Antibody Fv variants against a TonB family protein

The target is an energy transducer TonB family protein from Cystobacterineae, possibly a single domain of it.

Target sequence: MWIPTLVLCVLSATAEVPVTPPVPLEAPPPVLPAHVPPPEIPATVLLRVTIDTAGEVSHVEVRQTAGVHFDRAAMAAAVKWRFQPARRGDVPIEVRVDVPVTFVPPVHGHHLETVEASGHGP

Starting Fv, numbered sequentially along each chain: VH: QVQLKESGPGILQPSQTLSLTCSFSGFSLAKNKVGASWIRQPSGKGLEWLAHIYFKDKKHYNPSLKSRLKISKDTSNNQVFLKITSVDTADTATYYCVQQLEDYWGQGTSVTVSS VL: DIVLTQSPGSLAVSLGQRATISCRASESFGDDDNLPLHWYQQKPGQPPKLLIYRVSDPDSGIPDRFSGSGSRTDFTLTINPVEADDVATYYCQQNDGTSQTFGAGTKLEIK

The predicted pose of the binder on its target:
């Protein structure tokens, strides 16, 4: 009993080159303007960030707003971020990734904001 | 203090090319990694978006005008430009340069296409 | 390709009363409450100024008597109470990052 033809068709349909995600290189934290008070409770902006084949941010849009000032500060930071680009095999590709940016009351250092953003990753 | 200043020819004739310059002061396009938009307003009428350029030179145009529009920038000189080819009287308007992230607007420059 | 239809084209309101301005989109922007629909105020002889960000969030320095609401295709700017300083034309605008569309404007006058 032979079933070789069906197996060959399935095998040919499953060949794909793996995609590796972008890796942050420089991601300076957002800075609120001096006239904007920090939030009383954590405020999160969800950004959609387009990372080009050179690993630079080419586009930023707001997917979930936290208000005009936090959105502005988050976008102003994100355009300055740099990454190792995403790749399909060895070839750099453009990708869009969703990045939460959380504003909290100030604490010593910037670790708390970074932890909040990474804690909401996929 | 942030200021955007538009400059243009004031008056031109049909079929000519309209060239506009926006100069930023008090705000660096290069340091903030941002671009700008052009928006126009005929006298007594509404606002019409024309084009946007991102810092990385990605460009978007109003589809109804796209064949006549060219946006560009010189971030080292803190300037954004717009060209409109083959103008006619419908292009008579006040032209605004806009940095929309921070909501910075110029005062506008008046352009009249004389028939 | 989104068309924004504002109504009314103009209105005259007595000082201290409520003004209501409508903006209707030709298609839905999406499911989120905070859509890329904004309101601008333009006083005579001045450039436009952002008034309400993403449906309902006032920009810095905007008085509490300005409010925005709406979802999907129907959006409203409310001015309550109307003051003399509010004489202006009001525009709704969508900005999805690839294109921008403005409503035709609503001119507010004081009776």
């Amino acid at each position: 009993m032979w079933i070789p033809t069906l197996v060959l068709c399935v095998l040919s349909a499953t060949a794909e080159v793996p995609v590796t995600p972008p890796v942050p290189l420089e991601a300076p934290p957002p800075v609120l303007p001096a006239h904007v008070p920090p939030p009383e409770i954590p405020a999160t902006v969800l950004l959609r960030v387009t990372i080009d084949t050179a690993g630079e941010v080419s586009h930023v849009e707001v997917r979930q707003t936290a208000g005009v000032h936090f959105d502005r500060a988050a976008m102003a930071a994100a355009v300055k971020w740099r990454f190792q680009p995403a790749r399909r095999g060895d070839v750099p590709i453009e990708v869009r990734v969703d990045v939460p940016v959380t504003f909290v009351p100030p604490v010593h250092g910037h670790h708390l904001e970074t932890v909040e953003a990474s804690g909401h990753g996929p | 203090q942030v200021q955007l200043k538009e400059s243009g020819p004031g008056i031109l004739q049909p079929s000519q090319t309209l060239s506009l310059t926006c100069s930023f002061s008090g705000f660096s396009l290069a340091k903030n990694k941002v671009g700008a938009s052009w928006i126009r307003q005929p006298s007594g009428k509404g606002l019409e978006w024309l084009a946007h350029i991102y810092f990385k030179d990605k460009k978007h145009y109003n589809p109804s005008l796209k064949s006549r529009l060219k946006i560009s920038k010189d971030t080292s000189n803190n300037q954004v430009f717009l060209k409109i080819t083959s103008v006619d009287t419908a292009d008579t308007a006040t032209y605004y340069c806009v940095q929309q992230l921070e909501d910075y607007w110029g005062q506008g420059t008046s352009v009249t296409v004389s028939s | 390709d989104i068309v924004l239809t504002q109504s009314p084209g103009s209105l005259a309101v007595s000082l201290g009363q409520r003004a209501t301005i409508s903006c209707r989109a030709s298609e839905s922007f999406g499911d989120d409450d905070n859509l890329p629909l904004h309101w601008y105020q333009q006083k005579p002889g001045q450039p436009p100024k952002l008034l309400i960000y993403r449906v309902s969030d006032p920009d810095s320095g905007i008085p509490d008597r300005f409010s925005g609401s709406g979802s999907r295709t129907d959006f409203t700017l409310t001015i309550n109470p109307v003051e003399a300083d509010d004489v202006a034309t009001y525009y709704c605008q969508q900005n999805d990052g690839t294109s921008q569309t403005f409503g035709a404007g609503t001119k507010l006058e004081i009776k």

All structures and outcomes here are computed predictions, and none has been confirmed by experiment.

Variant 1. VH Tyr54→Ser + VL Tyr53→Val. The predicted effect is strongly negative. In the starting design, VH Tyr54 in CDR-H2 packs and hydrogen-bonds with target His59, while the framework residue VL Tyr53 lies against target Gly67, Val68 and Asp71 and hydrogen-bonds to the aspartate. With both rings gone, the Fv has no reliable placement on the target. Lost packing is a plausible cause, but neither edit can be singled out.

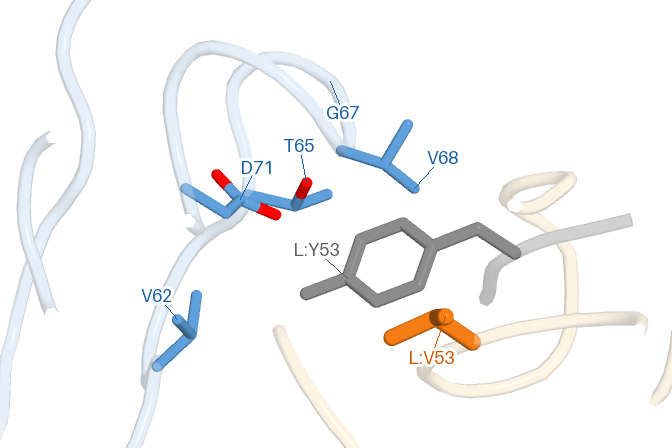
VL Tyr53→Val near target Gly67, Val68 and Asp71, with the old side chain in gray, the new one in orange and target residues in blue. These views use one predicted model apiece and draw its polar contacts as dashes; the text follows the consensus of the predictions, so the two can differ.

Variant 2. VH Glu102→Tyr. This edit is expected to help, and the variant becomes the running best. The CDR-H3 glutamate only grazes target Arg72, and the tyrosine brushes both Arg72 and Ala76. Elsewhere, VL Asn34 gains a hydrogen bond to the backbone of target Val62. An aromatic ring may suit this helical surface, though such light contacts do not fully explain the gain.

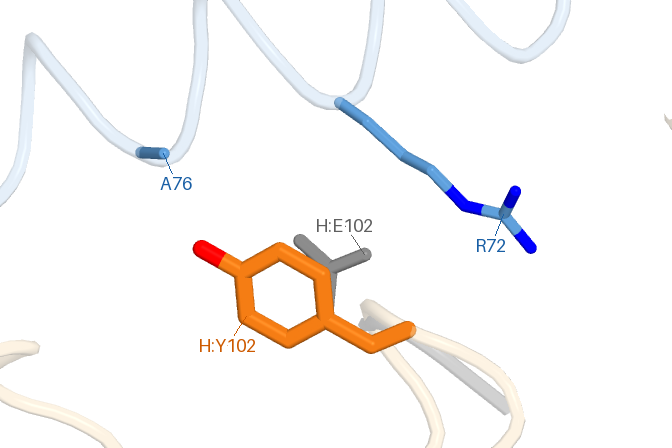
VH Glu102→Tyr with target Arg72 and Ala76.

Variant 3. VH Tyr102→Asn + VL Tyr53→Gly. The modelled interface deteriorates sharply, leaving no dependable binding mode. Asparagine removes the ring near target Arg72 and Ala76, and glycine removes the whole side chain that covered target Gly67, Val68 and Asp71. VL Tyr53 has more contacts to lose, which makes it the likelier cause without proving it.

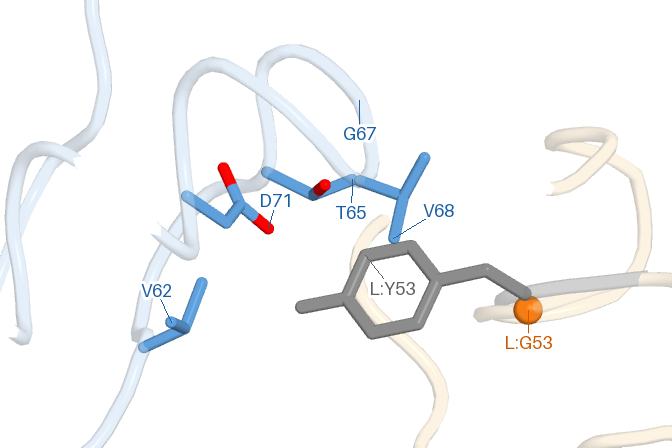
VL Tyr53→Gly, with the variant overlaid on the earlier design's pose, near target Gly67, Val68 and Asp71.

Variant 4. VH Tyr102→Val + VL Asp33→Pro. The pair underperforms in silico by a wide margin. VH Val102 still skims target Arg72 but misses Ala76, and the proline in CDR-L1 loses the aspartate's faint contact with target Gln64 and Thr65. Neighbouring VL Asn34 moves its backbone-directed hydrogen bond from target Val62 to Thr65 and packs against Gln64. These changes look small for so large a drop; proline may distort the loop, or the missing ring may matter.

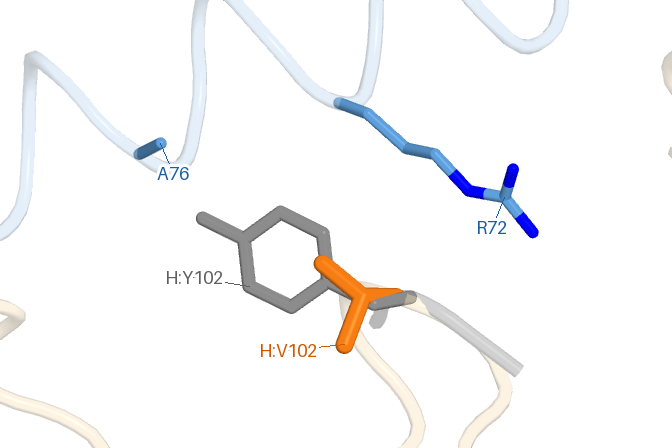
VH Tyr102→Val with target Arg72 and Ala76.

Variant 5. VH Lys56→Arg + VL Leu35→Pro. The variant outperforms the running best in silico and replaces it. VH Arg56 keeps the lysine's packing against target Glu56 and Ser58, but forms its salt bridge with target Asp52 instead of Glu56. VL position 35 has no lasting target contact before or after. Around it, VL Asn34 trades target Val62 and Arg63 for Thr65, and VL Arg54 now hydrogen-bonds to the Val62 backbone. VL Ser60 also regains a hydrogen bond to target His69. Arginine's reach into the acidic loop or a proline-driven adjustment of CDR-L1 could each contribute.

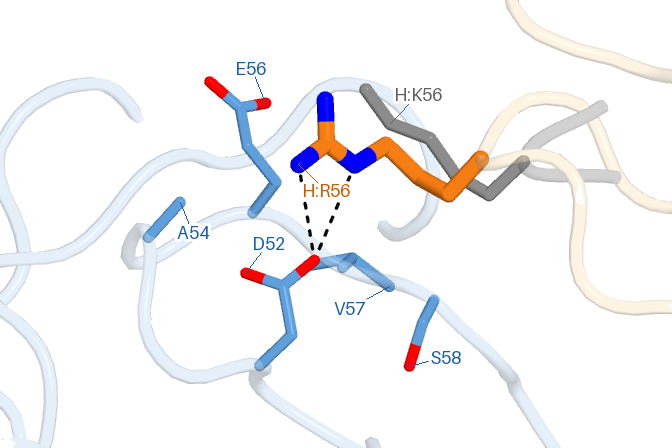
VH Lys56→Arg with target Asp52, Glu56 and Ser58.

Variant 6. VH Tyr54→Trp + VL Asn34→Ser. The modelled interface improves, and both edits are carried forward. Tryptophan gives up the tyrosine's hydrogen bond to target His59 but spreads across the strand formed by Ser58, His59 and Val60. The shorter VL Ser34 has only marginal contact with target Thr65. In CDR-L3, the VL Gly97 backbone gains a hydrogen bond to target His59, and VL Thr98 packs against the same residue. Broader coverage of the strand may help, but the credit belongs to the pair.

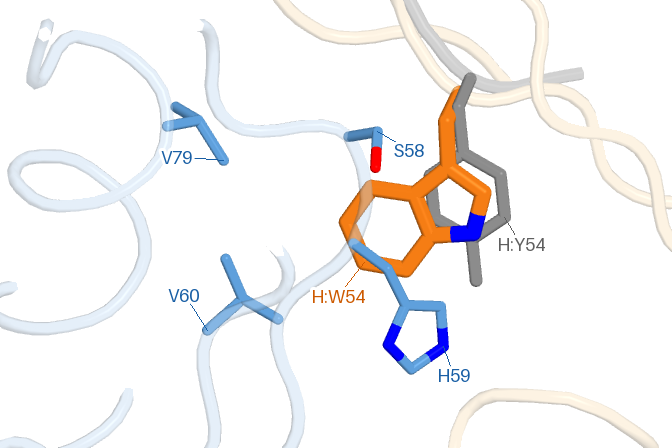
VH Tyr54→Trp with target Ser58, His59 and Val60.

Variant 7. VH Trp54→Arg + VH Leu101→Phe. Together these are predicted to diminish binding greatly. VH Arg54 packs and hydrogen-bonds with target His59 but leaves Ser58 and Val60, and both CDR-L3 contacts with His59 disappear. VH Arg56 takes over a salt bridge to target Glu56 from VH Lys33. VH Phe101 retains the leucine's backbone hydrogen bond to target Arg72 and its packing on Arg72, Met75 and Ala76. The visible losses lie near the arginine, although a bulkier ring against the helix could also shift the Fv.

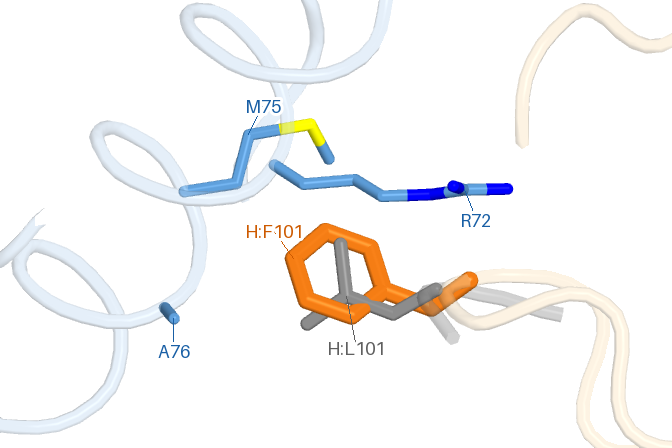
VH Leu101→Phe with target Arg72, Met75 and Ala76.

Variant 8. VH Asn32→Ile + VL Asp57→Arg. This combination is expected to hurt badly, and the complex no longer settles into a credible arrangement. VH Asn32 sits at the edge of the site, just reaching target Val79 and Lys80. VL Asp57 in CDR-L2 packs against target Gly67 and hydrogen-bonds to the Val68 backbone at the start of a helix. Exposed backbone amides in such places favor a short acceptor, so the long, positive arginine is the more suspect edit.

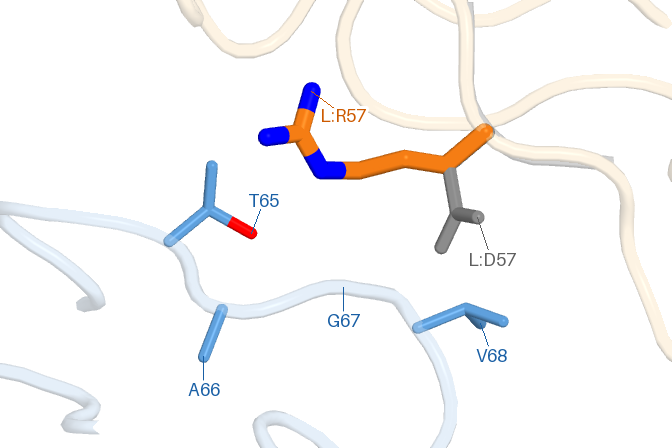
VL Asp57→Arg, with the variant overlaid on the earlier design's pose, near target Gly67 and Val68.

Variant 9. VH Lys58→Leu + VL Tyr53→Asp. The predicted effect is heavily negative, with no trustworthy docking of the Fv. VH Lys58 normally rests against target His59. Aspartate at VL 53 removes the ring over target Gly67 and Val68 and would bring a negative charge near Asp71. Repulsion could add to the lost packing, though the leucine's share is unknown.

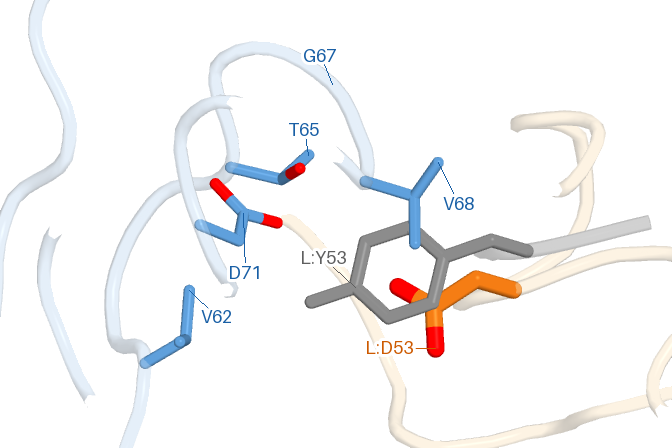
VL Tyr53→Asp near target Gly67, Val68 and Asp71.

Variant 10. VH Trp54→Asn + VL Tyr53→Ser. The variant underperforms in silico and is not kept. VL Ser53 touches only target Val68, losing Gly67 and Asp71. VH Asn54 replaces broad packing with a hydrogen bond to the target Ser58 backbone, while VH Phe55 moves onto target Val57, Ser58 and Val79. VH Lys33 and VH Arg56 lose contacts with target Glu56, and VH Leu101 leaves Ala76. The phenylalanine may compensate on the VH side, whereas nothing evident replaces the VL tyrosine.

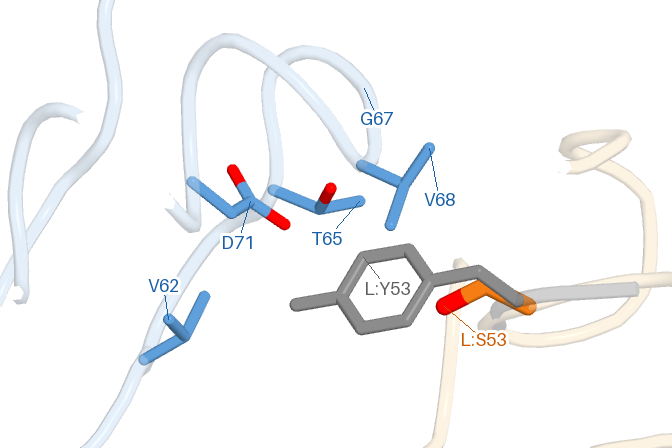
VL Tyr53→Ser near target Gly67, Val68 and Asp71.

Variant 11. VL Asp32→Glu. The predicted effect is essentially neutral, so the running best stays. The CDR-L1 aspartate packs against target Gln64 and hydrogen-bonds to the Thr65 backbone, while the longer glutamate holds no persistent contact. Those interactions apparently contribute little.

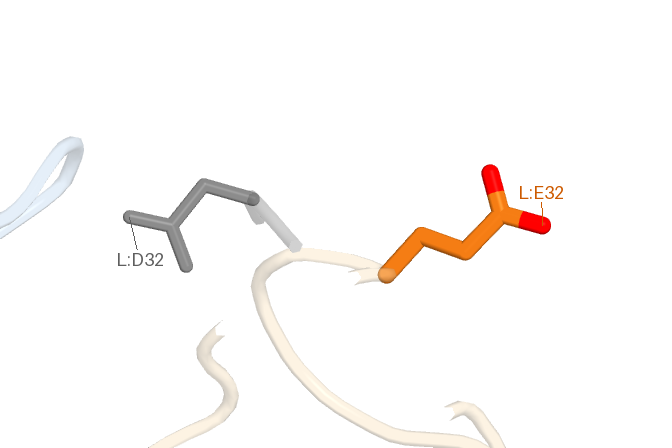
VL Asp32→Glu, with the earlier binder overlaid on the new pose and no target residue near enough to be drawn.

Variant 12. VL Arg54→Leu. This single edit is predicted to diminish binding substantially. Leucine preserves the CDR-L2 packing against target Val62 and Thr65 but cannot hydrogen-bond to the Val62 backbone. VL Ser60 also loses target His69, and VL Gly97 and VL Thr98 lose His59. The arginine's polar tip probably helps position the whole VL domain, which nonpolar packing alone fails to do.

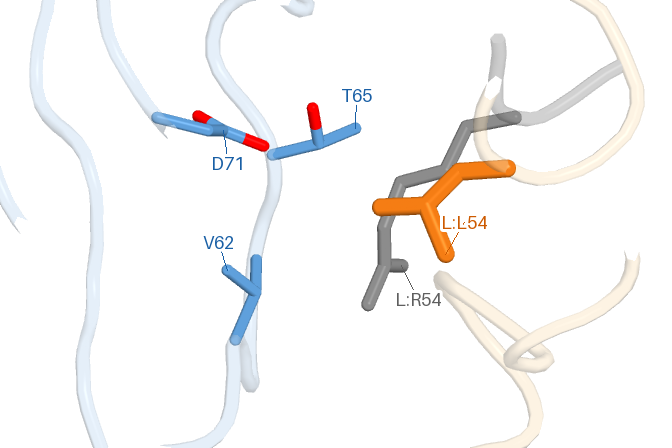
VL Arg54→Leu with target Val62, Thr65 and Asp71.

Variant 13. VH Lys58→Arg. The variant performs on a par with the running best in silico and is not adopted. Arginine keeps the packing against target His59, adds packing and a hydrogen bond with Ser58, and forms a salt bridge with Glu94. The added contacts bring no clear gain, perhaps because exposed polar groups are about as well satisfied by water.

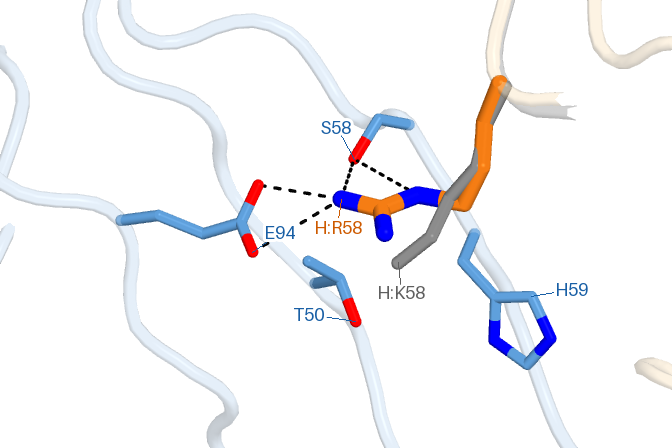
VH Lys58→Arg with target Ser58, His59 and Glu94.

Variant 14. VL Ser60→Glu + VL Gly97→Glu. The modelled interface holds level, and neither edit is kept. VL Glu60 shifts the serine's hydrogen bond from target His69 to His35 and packs against both. VL Glu97 retains the backbone hydrogen bond to target His59 and adds contact with Glu61, a like charge. The VH Lys33 salt bridge to target Glu56 and the VL Thr98 contact with His59 are lost, so gains and losses may cancel.

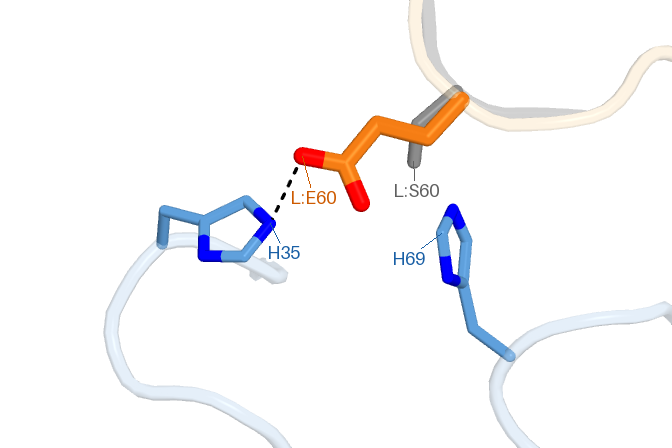
VL Ser60→Glu with target His35 and His69.

Variant 15. VH Trp54→Asn. The edit is expected to make little difference, and tryptophan stays. As in variant 10, the asparagine hydrogen-bonds to the target Ser58 backbone, and VH Phe55 packs against target Val57, Ser58 and Val79. This seems to offset the lost ring, along with VH Lys33 leaving target Glu56 and Lys80 and VH Arg56 losing its packing on Glu56. Since asparagine alone is tolerated, the decline in variant 10 most likely comes from VL Tyr53→Ser.

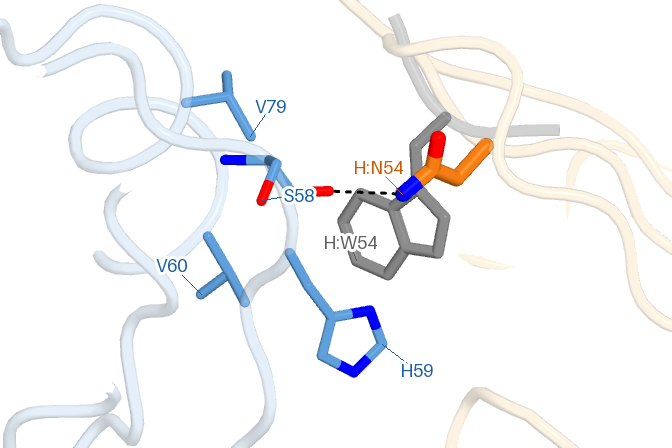
VH Trp54→Asn with target Ser58, His59, Val60 and Val79.

The best design overall is variant 6, which carries VH Tyr54→Trp + VH Lys56→Arg + VH Glu102→Tyr + VL Asn34→Ser + VL Leu35→Pro. It far outperforms the starting Fv in silico, and its interface is predicted with confidence.

Final sequence: VH: QVQLKESGPGILQPSQTLSLTCSFSGFSLAKNKVGASWIRQPSGKGLEWLAHIWFRDKKHYNPSLKSRLKISKDTSNNQVFLKITSVDTADTATYYCVQQLYDYWGQGTSVTVSS VL: DIVLTQSPGSLAVSLGQRATISCRASESFGDDDSPPLHWYQQKPGQPPKLLIYRVSDPDSGIPDRFSGSGSRTDFTLTINPVEADDVATYYCQQNDGTSQTFGAGTKLEIK

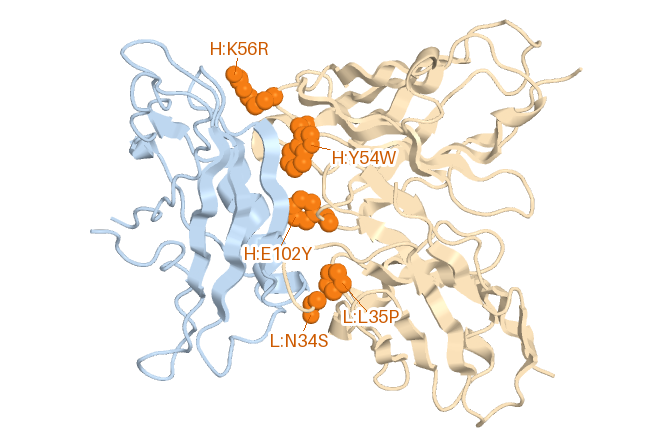
The whole final complex, with the target in pale blue, the binder in pale orange and side chains that differ from the start as orange spheres.

The predictions favor a binder anchored by CDR-L2 and the adjoining framework. VL Arg54 has the clearest support, with a long side chain that both packs and donates a hydrogen bond at target Val62. VL 53 appears to need tyrosine's ring and hydroxyl over target Gly67, Val68 and Asp71, since every variant with a smaller residue there loses ground, though always alongside another edit. More tentatively, VL 57 suits a short acceptor at the target Val68 backbone.

On the VH side, the predictions favor tyrosine at 102 and leucine at 101 against the target helix bearing Arg72, Met75 and Ala76, with only the tyrosine tested alone. A positive residue at VH 56 suits target Asp52 and Glu56. The target strand from Ser58 to Val60 accepts either tryptophan at VH 54 or asparagine supported by VH Phe55. Extra polar contacts from VH 58, or from VL 60 and VL 97 together, offer no clear predicted benefit. The changes to avoid most are shrinking VL Tyr53 and making VL Arg54 nonpolar, with further caution over arginine at VL 57 or VH 54, phenylalanine at VH 101 and proline at VL 33, each seen only in a pair.